# Side chains at the interface of a minibinder and HmoA

The surface covered by this 69-residue minibinder was a largely helical patch on HmoA, a heme-degrading monooxygenase from Alphaproteobacteria. Leucines, alanines and glycines lay there among polar and charged side chains.

Target sequence: MDRKPAKTPAPPYYSVTTTASLGKKHDPHRHVSLGLALYAQAETIDGFLGWEVMMETDFSIAISYWRSLGSIETWRHHEGHCGAKQLGKKWFSHCITRIALVERDYGFEE

Starting binder sequence: SLPRVLRELPIPVKLPKGKVRSITFEAPLTPDEFALLKAKAEAAKDDPNKFANAVVKFFEWLEKKEEAQ

Modelled complex:
């Protein structure tokens, strides 16, 4: 796999992290497929900076990056995202979303 | 009715600035369910907003179908 960290601009920017545990009766394939569609839609929102996801059979962490709280609100209120939230209530046994301001970042590329 | 079998559906979704991203869906589906997903996804592939809505509505429909059984 050759996935790479999202390329974000210089801080500040926001991160939105959703961490979820899947229920025993739910198929993770639907979760992955839905996520791919939603992040494709997120690309159309001004202020979307990228995303990263790690998915296991029964646990997931998804992080999206945004220029502003306003851009996050636009995505939160999108019809597709609202519908996905209702599906998540059927699929997840635990789910928490955290919104944070990224004040500094550092790293390297080869 | 036929059983659900894991099926793959690659869709070239049009993104802003003329980019195209191939998104591959995988899900256990009957042939009829797969045909429906394919039709809706193909019809919406040129607009990521419509695409996301179509996929969400398909899975909502699938979940409701399972609850009724």
């Amino acid at each position: 796999m050759d996935r790479k960290p999202a390329k974000t601009p210089a801080p500040p920017y926001y991160s939105v992290t959703t961490t979820a545990s899947l229920g025993k009766k739910h198929d993770p394939h639907r979760h992955v497929s839905l996520g791919l569609a939603l992040y494709a839609q997120a690309e159309t929102i001004d202020g979307f900076l990228g995303w990263e996801v790690m998915m296991e059979t029964d646990f997931s962490i998804a992080i999206s990056y945004w220029r502003s709280l306003g851009s996050i609100e636009t995505w939160r209120h999108h019809e597709g995202h609202c519908g996905a939230k209702q599906l998540g209530k059927k699929w997840f046994s635990h789910c928490i979303t955290r919104i944070a301001l990224v004040e500094r970042d550092y790293g390297f590329e080869e | 009715s036929l059983p659900r079998v894991l099926r793959e559906l690659p869709i070239p979704v049009k993104l802003p600035k003329g980019k195209v991203r191939s998104i591959t869906f995988e899900a256990p589906l009957t042939p009829d369910e797969f045909a429906l997903l394919k039709a809706k996804a193909e019809a919406a592939k040129d607009d990521p907003n419509k695409f996301a809505n179509a996929v969400v509505k398909f899975f909502e429909w699938l979940e409701k179908k399972e609850e009724a059984q």

The binder's second helix lay across target L34, A37, G80 and G83, with its closing glutamates paired to target R30 and K90. Two binder strands ran alongside, touching the target from D27 to T44. Below, residues belong to the binder unless marked as the target's.

All structures and binding changes were computed by a prediction model, not measured in the lab. Each variant was built on the running best, initially the starting design.

## The second strand and the helix face

The first variant combined E26I and E63G. Strand residue E26 had made a backbone hydrogen bond to target S33, while helix residue E63 had formed a salt bridge with target R30 and both touched and hydrogen-bonded to target W91. The computed verdict was detrimental. I26 kept the backbone bond and reached target H29, but G63 made no steady contact. Losing the glutamate's interactions, along with glycine's poor helix propensity, may have outweighed the new packing.

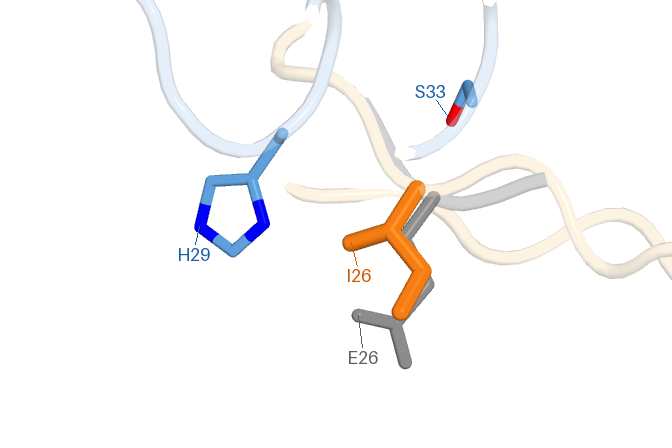
E26I near target H29 and S33, with the old side chain gray, the new one orange and target residues blue. Throughout, dashed lines are the polar contacts of just the one model drawn; the description keeps to bonds found in a majority of the models.

A52W and V56H changed the helix where A52 had rested against target Q41, and V56 against target L34, G80 and G83. The binder bearing them was predicted to stick far worse than the running best. It could not be placed reliably, perhaps because two rings needed more room than the close-set helices allowed.

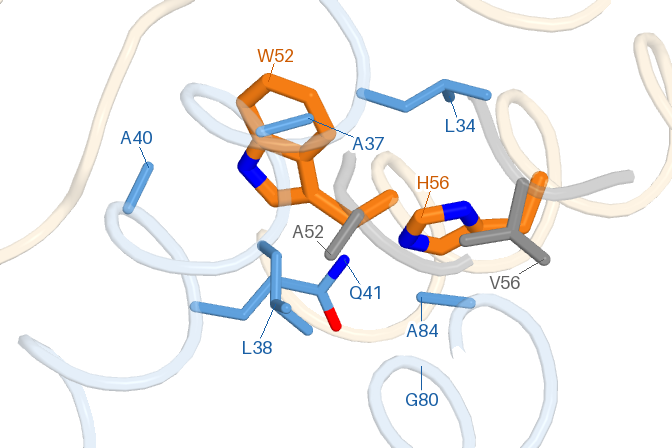
V56H and A52W with target L34, A37, L38, A40, Q41, G80 and A84.

F51Q and E60D replaced helix residues that had touched target A37 and L87, respectively. If they were made, binding would probably be severely compromised. No dependable arrangement emerged, so the cause remained uncertain: glutamine removed a nonpolar ring, while aspartate is shorter than glutamate and less suited to a helix.

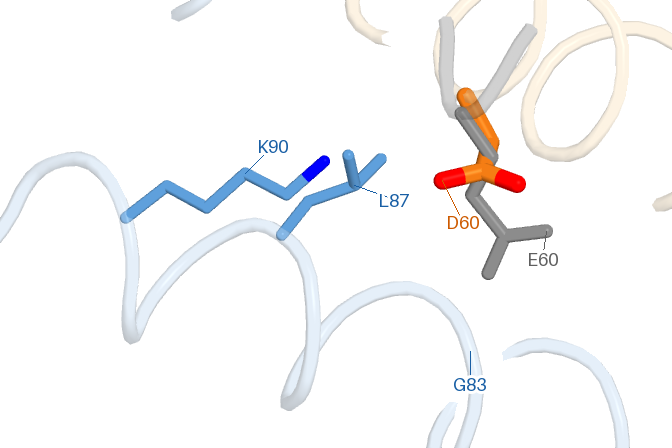
E60D with target G83, L87 and K90.

E60D was next paired with F59E, at a phenylalanine that had lain against target R30 and S33. The model judged this variant strongly detrimental and left its position on the target unresolved. Putting a charge in place of an interface ring was plausibly costly, though its effect could not be separated from that of E60D.

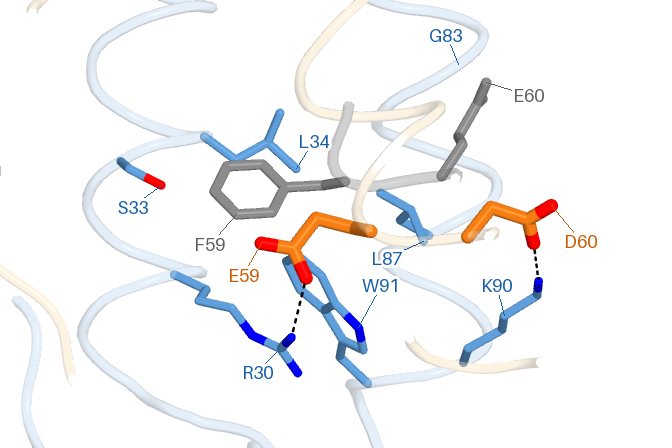
F59E and E60D with target R30, S33, L34, G83, L87, K90 and W91.

## The start of the helix and its neighbors

P28T changed a strand proline that had touched target D27 and H29, and P48R a helix proline that had touched target T44. This binder was expected to hold on less well than the running best. T28 hydrogen-bonded to target D27, and R48 met target A40 and T44 and formed a salt bridge with target E43. However, L15 and P16 lost their packing on those same three residues, suggesting that arginine displaced the first strand.

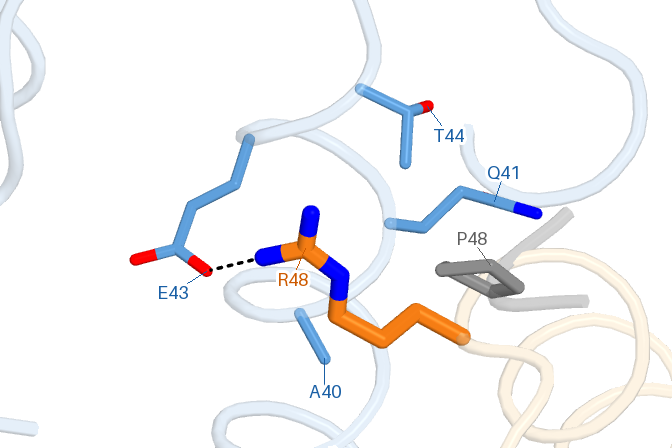
P48R with target A40, Q41, E43 and T44.

N49Q lengthened a helix residue that had hydrogen-bonded to target Q41, T44 and H78, and V56H again replaced the valine facing the target's glycines. With both made, binding would probably suffer greatly. The model offered no trustworthy complex. Both V56H variants had now behaved this way, consistent with crowding, although neither tested it alone.

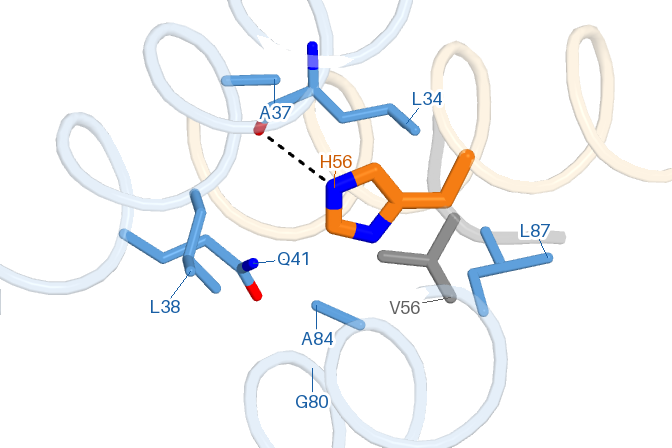
V56H with target L34, A37, L38, Q41, G80, A84 and L87.

P16N and E26Y altered both strands, where P16 had leaned on target E43 and T44 and E26 had bonded to target S33. The predicted effect was detrimental. N16 still touched target T44 and hydrogen-bonded to the backbone of target E43, while Y26 kept only the existing backbone bond. The contacts did not clearly explain the decline, though proline's rigidity may have mattered.

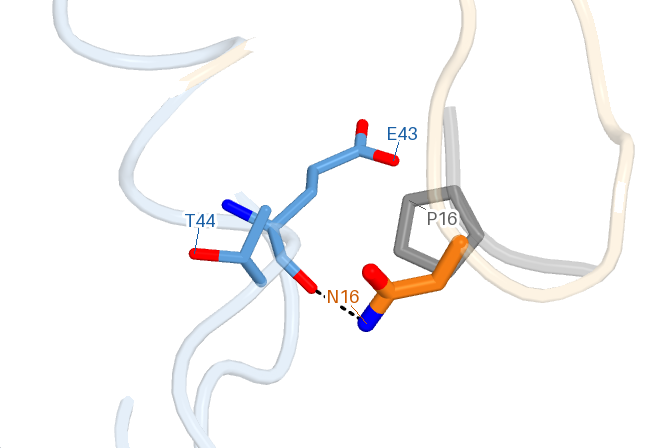
P16N with target E43 and T44.

N49L replaced the hydrogen-bonding asparagine, and V55F a helix valine seated on target L34 and A37. The resulting binder was predicted to stick far less well than the running best. L49 only grazed target Q41, T44 and H78, and F55 scarcely reached target A37. A leucine side chain cannot form hydrogen bonds, and the phenyl ring was probably too large for the valine's seat.

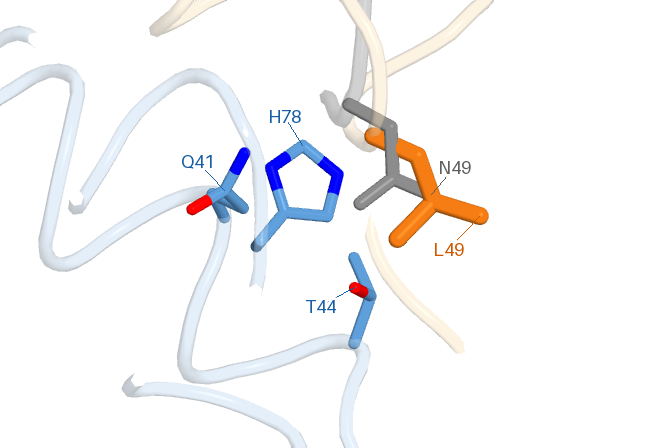
N49L with target Q41, T44 and H78.

## Around the target's H29 to Q41 stretch

V55M and F59E changed successive helix turns that had covered target R30, S33, L34 and A37. Were they made, binding would likely be badly weakened. No convincing placement was found. As with the earlier F59E variant, an acid may have been poorly suited to this packed region, though methionine's length could also have contributed.

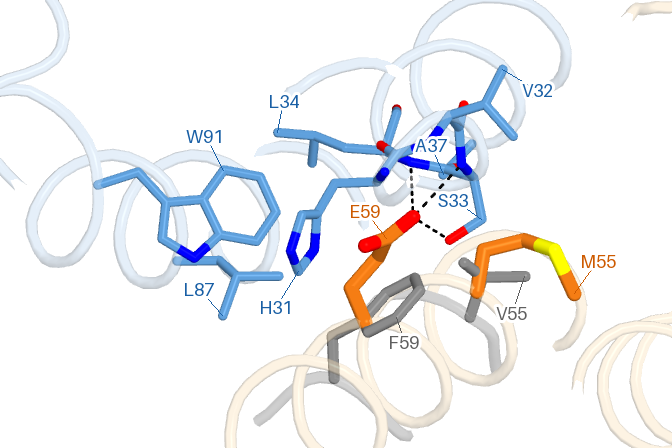
F59E and V55M with target H31, V32, S33, L34, A37, L87 and W91.

N49H came with L62D, changing the partner of target Q41, T44 and H78 and a helix leucine that had lain along target R30. The modelled verdict was strongly detrimental. Yet H49 retained those hydrogen-bond partners and D62 formed a salt bridge with target R30, although N53 lost its bond to target E79. These contacts hardly accounted for so large a drop; the bridge may have been a poor exchange for leucine's packing.

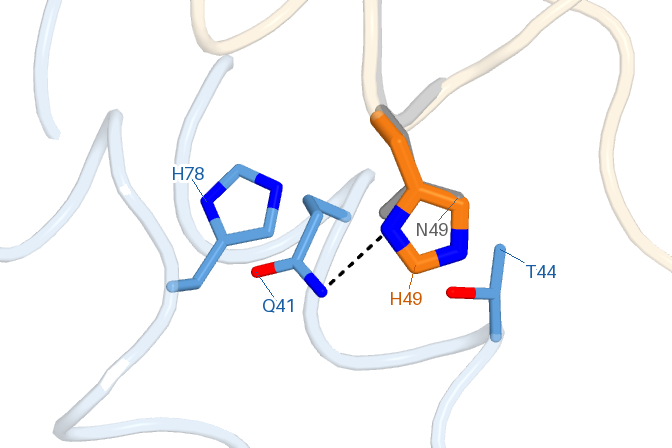
N49H with target Q41, T44 and H78.

E26A and P28G trimmed the second strand, where E26 had bonded to target S33 and P28 had touched target D27 and H29. The binder bearing them was predicted to stick better and became the running best. A26 kept the backbone bond and met target H29, G28 made a backbone hydrogen bond to target D27, and F59 reached target W91, while N53 let go of target E79. Smaller residues may have let the strand settle more comfortably. Both substitutions were carried forward.

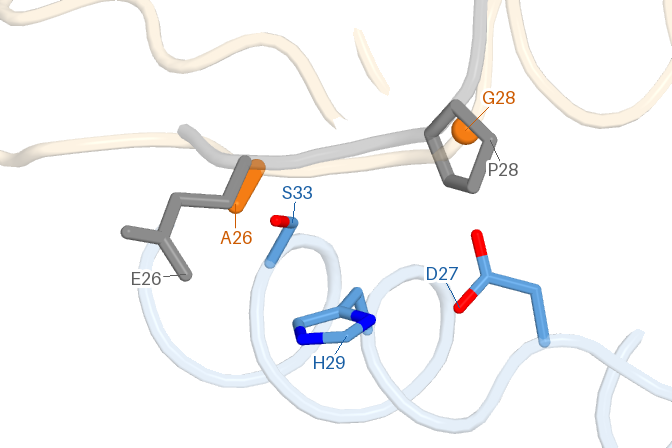
E26A and P28G with target D27, H29 and S33.

## The middle of the helix and the flanking strands

V55L and F59Y enlarged the valine on target L34 and A37 and the phenylalanine that now touched target R30, S33, L87 and W91. If made, they would probably compromise binding. L55 lost target L34, Y59 lost target S33, and F25 came away from target A37. Even modest extra bulk seemed to disturb the fit.

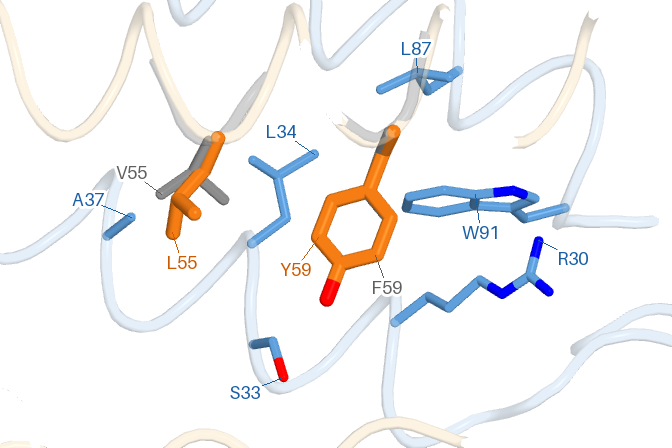
F59Y and V55L with target R30, S33, L34, A37, L87 and W91.

V55F and F59D replaced the same two packing residues. The computed effect was severely detrimental. F55 touched only target A37, while D59 formed salt bridges with target R30 and K90 but also lay against target L34 and L87. G28 lost its bond to target D27. Burying a carboxylate beside leucines, together with the bulk at position 55, may have cost more than the bridges returned.

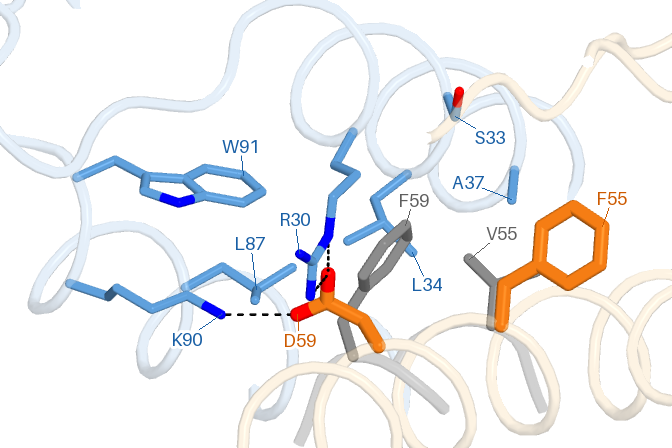
F59D and V55F with target R30, S33, L34, A37, L87, K90 and W91.

L6T shortened a first-strand leucine resting on target H29, and N49H again replaced the asparagine bonded to target Q41, T44 and H78. This binder was expected to stick worse than the running best. T6 only brushed target H29, and H49 kept its bonds to target T44 and H78 but lost the one to target Q41. Either loss could have contributed.

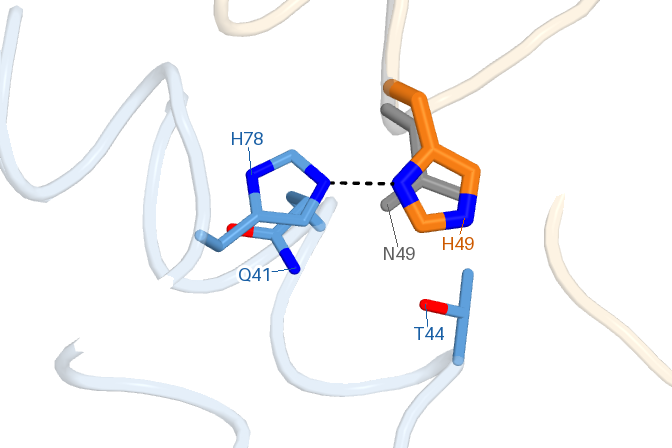
N49H with target Q41, T44 and H78.

F25P removed a strand ring that had covered target S33 and A37, and E60I replaced the glutamate against target L87. With this pair, binding would probably be greatly impaired. I60 still met target L87, but P25 made little contact with target S33, and N49 lost its bond to target Q41. Proline lacks a backbone amide hydrogen and may have distorted the strand.

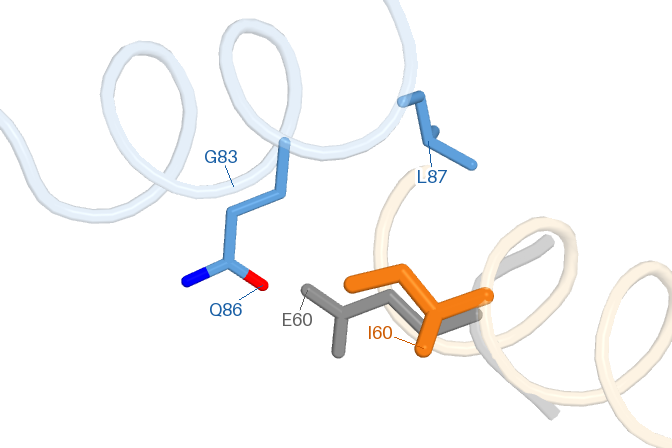
E60I with target G83, Q86 and L87.

F25L changed that same ring over target S33 and A37, and V56T the valine against target L34, G80 and G83. The predicted verdict was beneficial, and both were kept. L25 held on to target S33, while T56 stayed against both glycines and hydrogen-bonded to the backbone of target G80. Threonine is about valine's size, and its hydroxyl plausibly suited backbone left exposed by glycine, though neither substitution was tested alone.

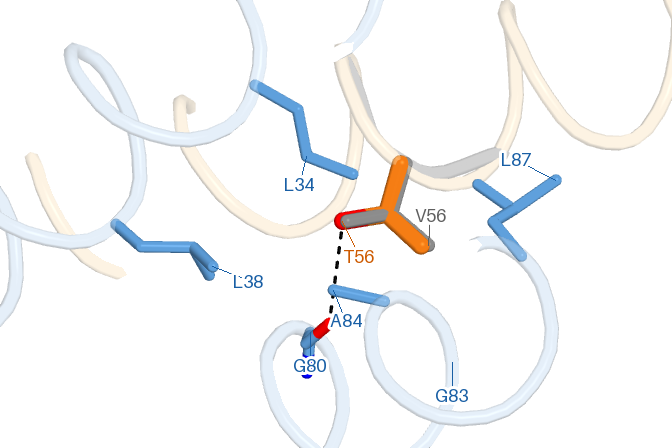
V56T with target L34, L38, G80, G83, A84 and L87.

## The interface as a whole

The best design overall carried F25L, E26A, P28G and V56T. It was predicted to bind far better than the start, and its interface was modelled with confidence.

Final binder sequence: SLPRVLRELPIPVKLPKGKVRSITLAAGLTPDEFALLKAKAEAAKDDPNKFANAVTKFFEWLEKKEEAQ

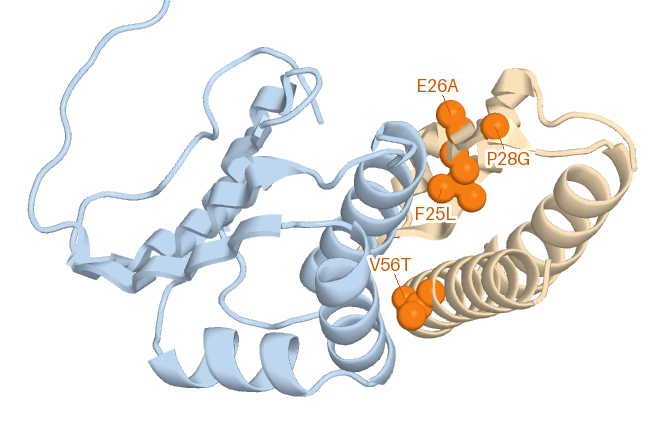
The final complex, with the target pale blue, the binder pale orange and side chains that differ from the start as orange spheres.

Because substitutions came in pairs, preferences at single positions remained inferences. The predictions favored a closely fitted helix with asparagine at 49 for target Q41 and H78, alanine at 52, valine at 55, threonine at 56 against the target's glycines, and phenylalanines at 51 and 59. Around target R30 and W91, they favored keeping L62 and E63. On the strands, they favored L6 and P16 for packing, leucine at 25, and small residues at 26 and 28 making backbone bonds to target S33 and D27.

They disfavored variants with extra bulk at 52, 55 or 56, acids at 59 or 62, aspartate at 60, proline at 25, or any tested replacement of N49. New salt bridges did not rescue predicted binding where existing packing was lost.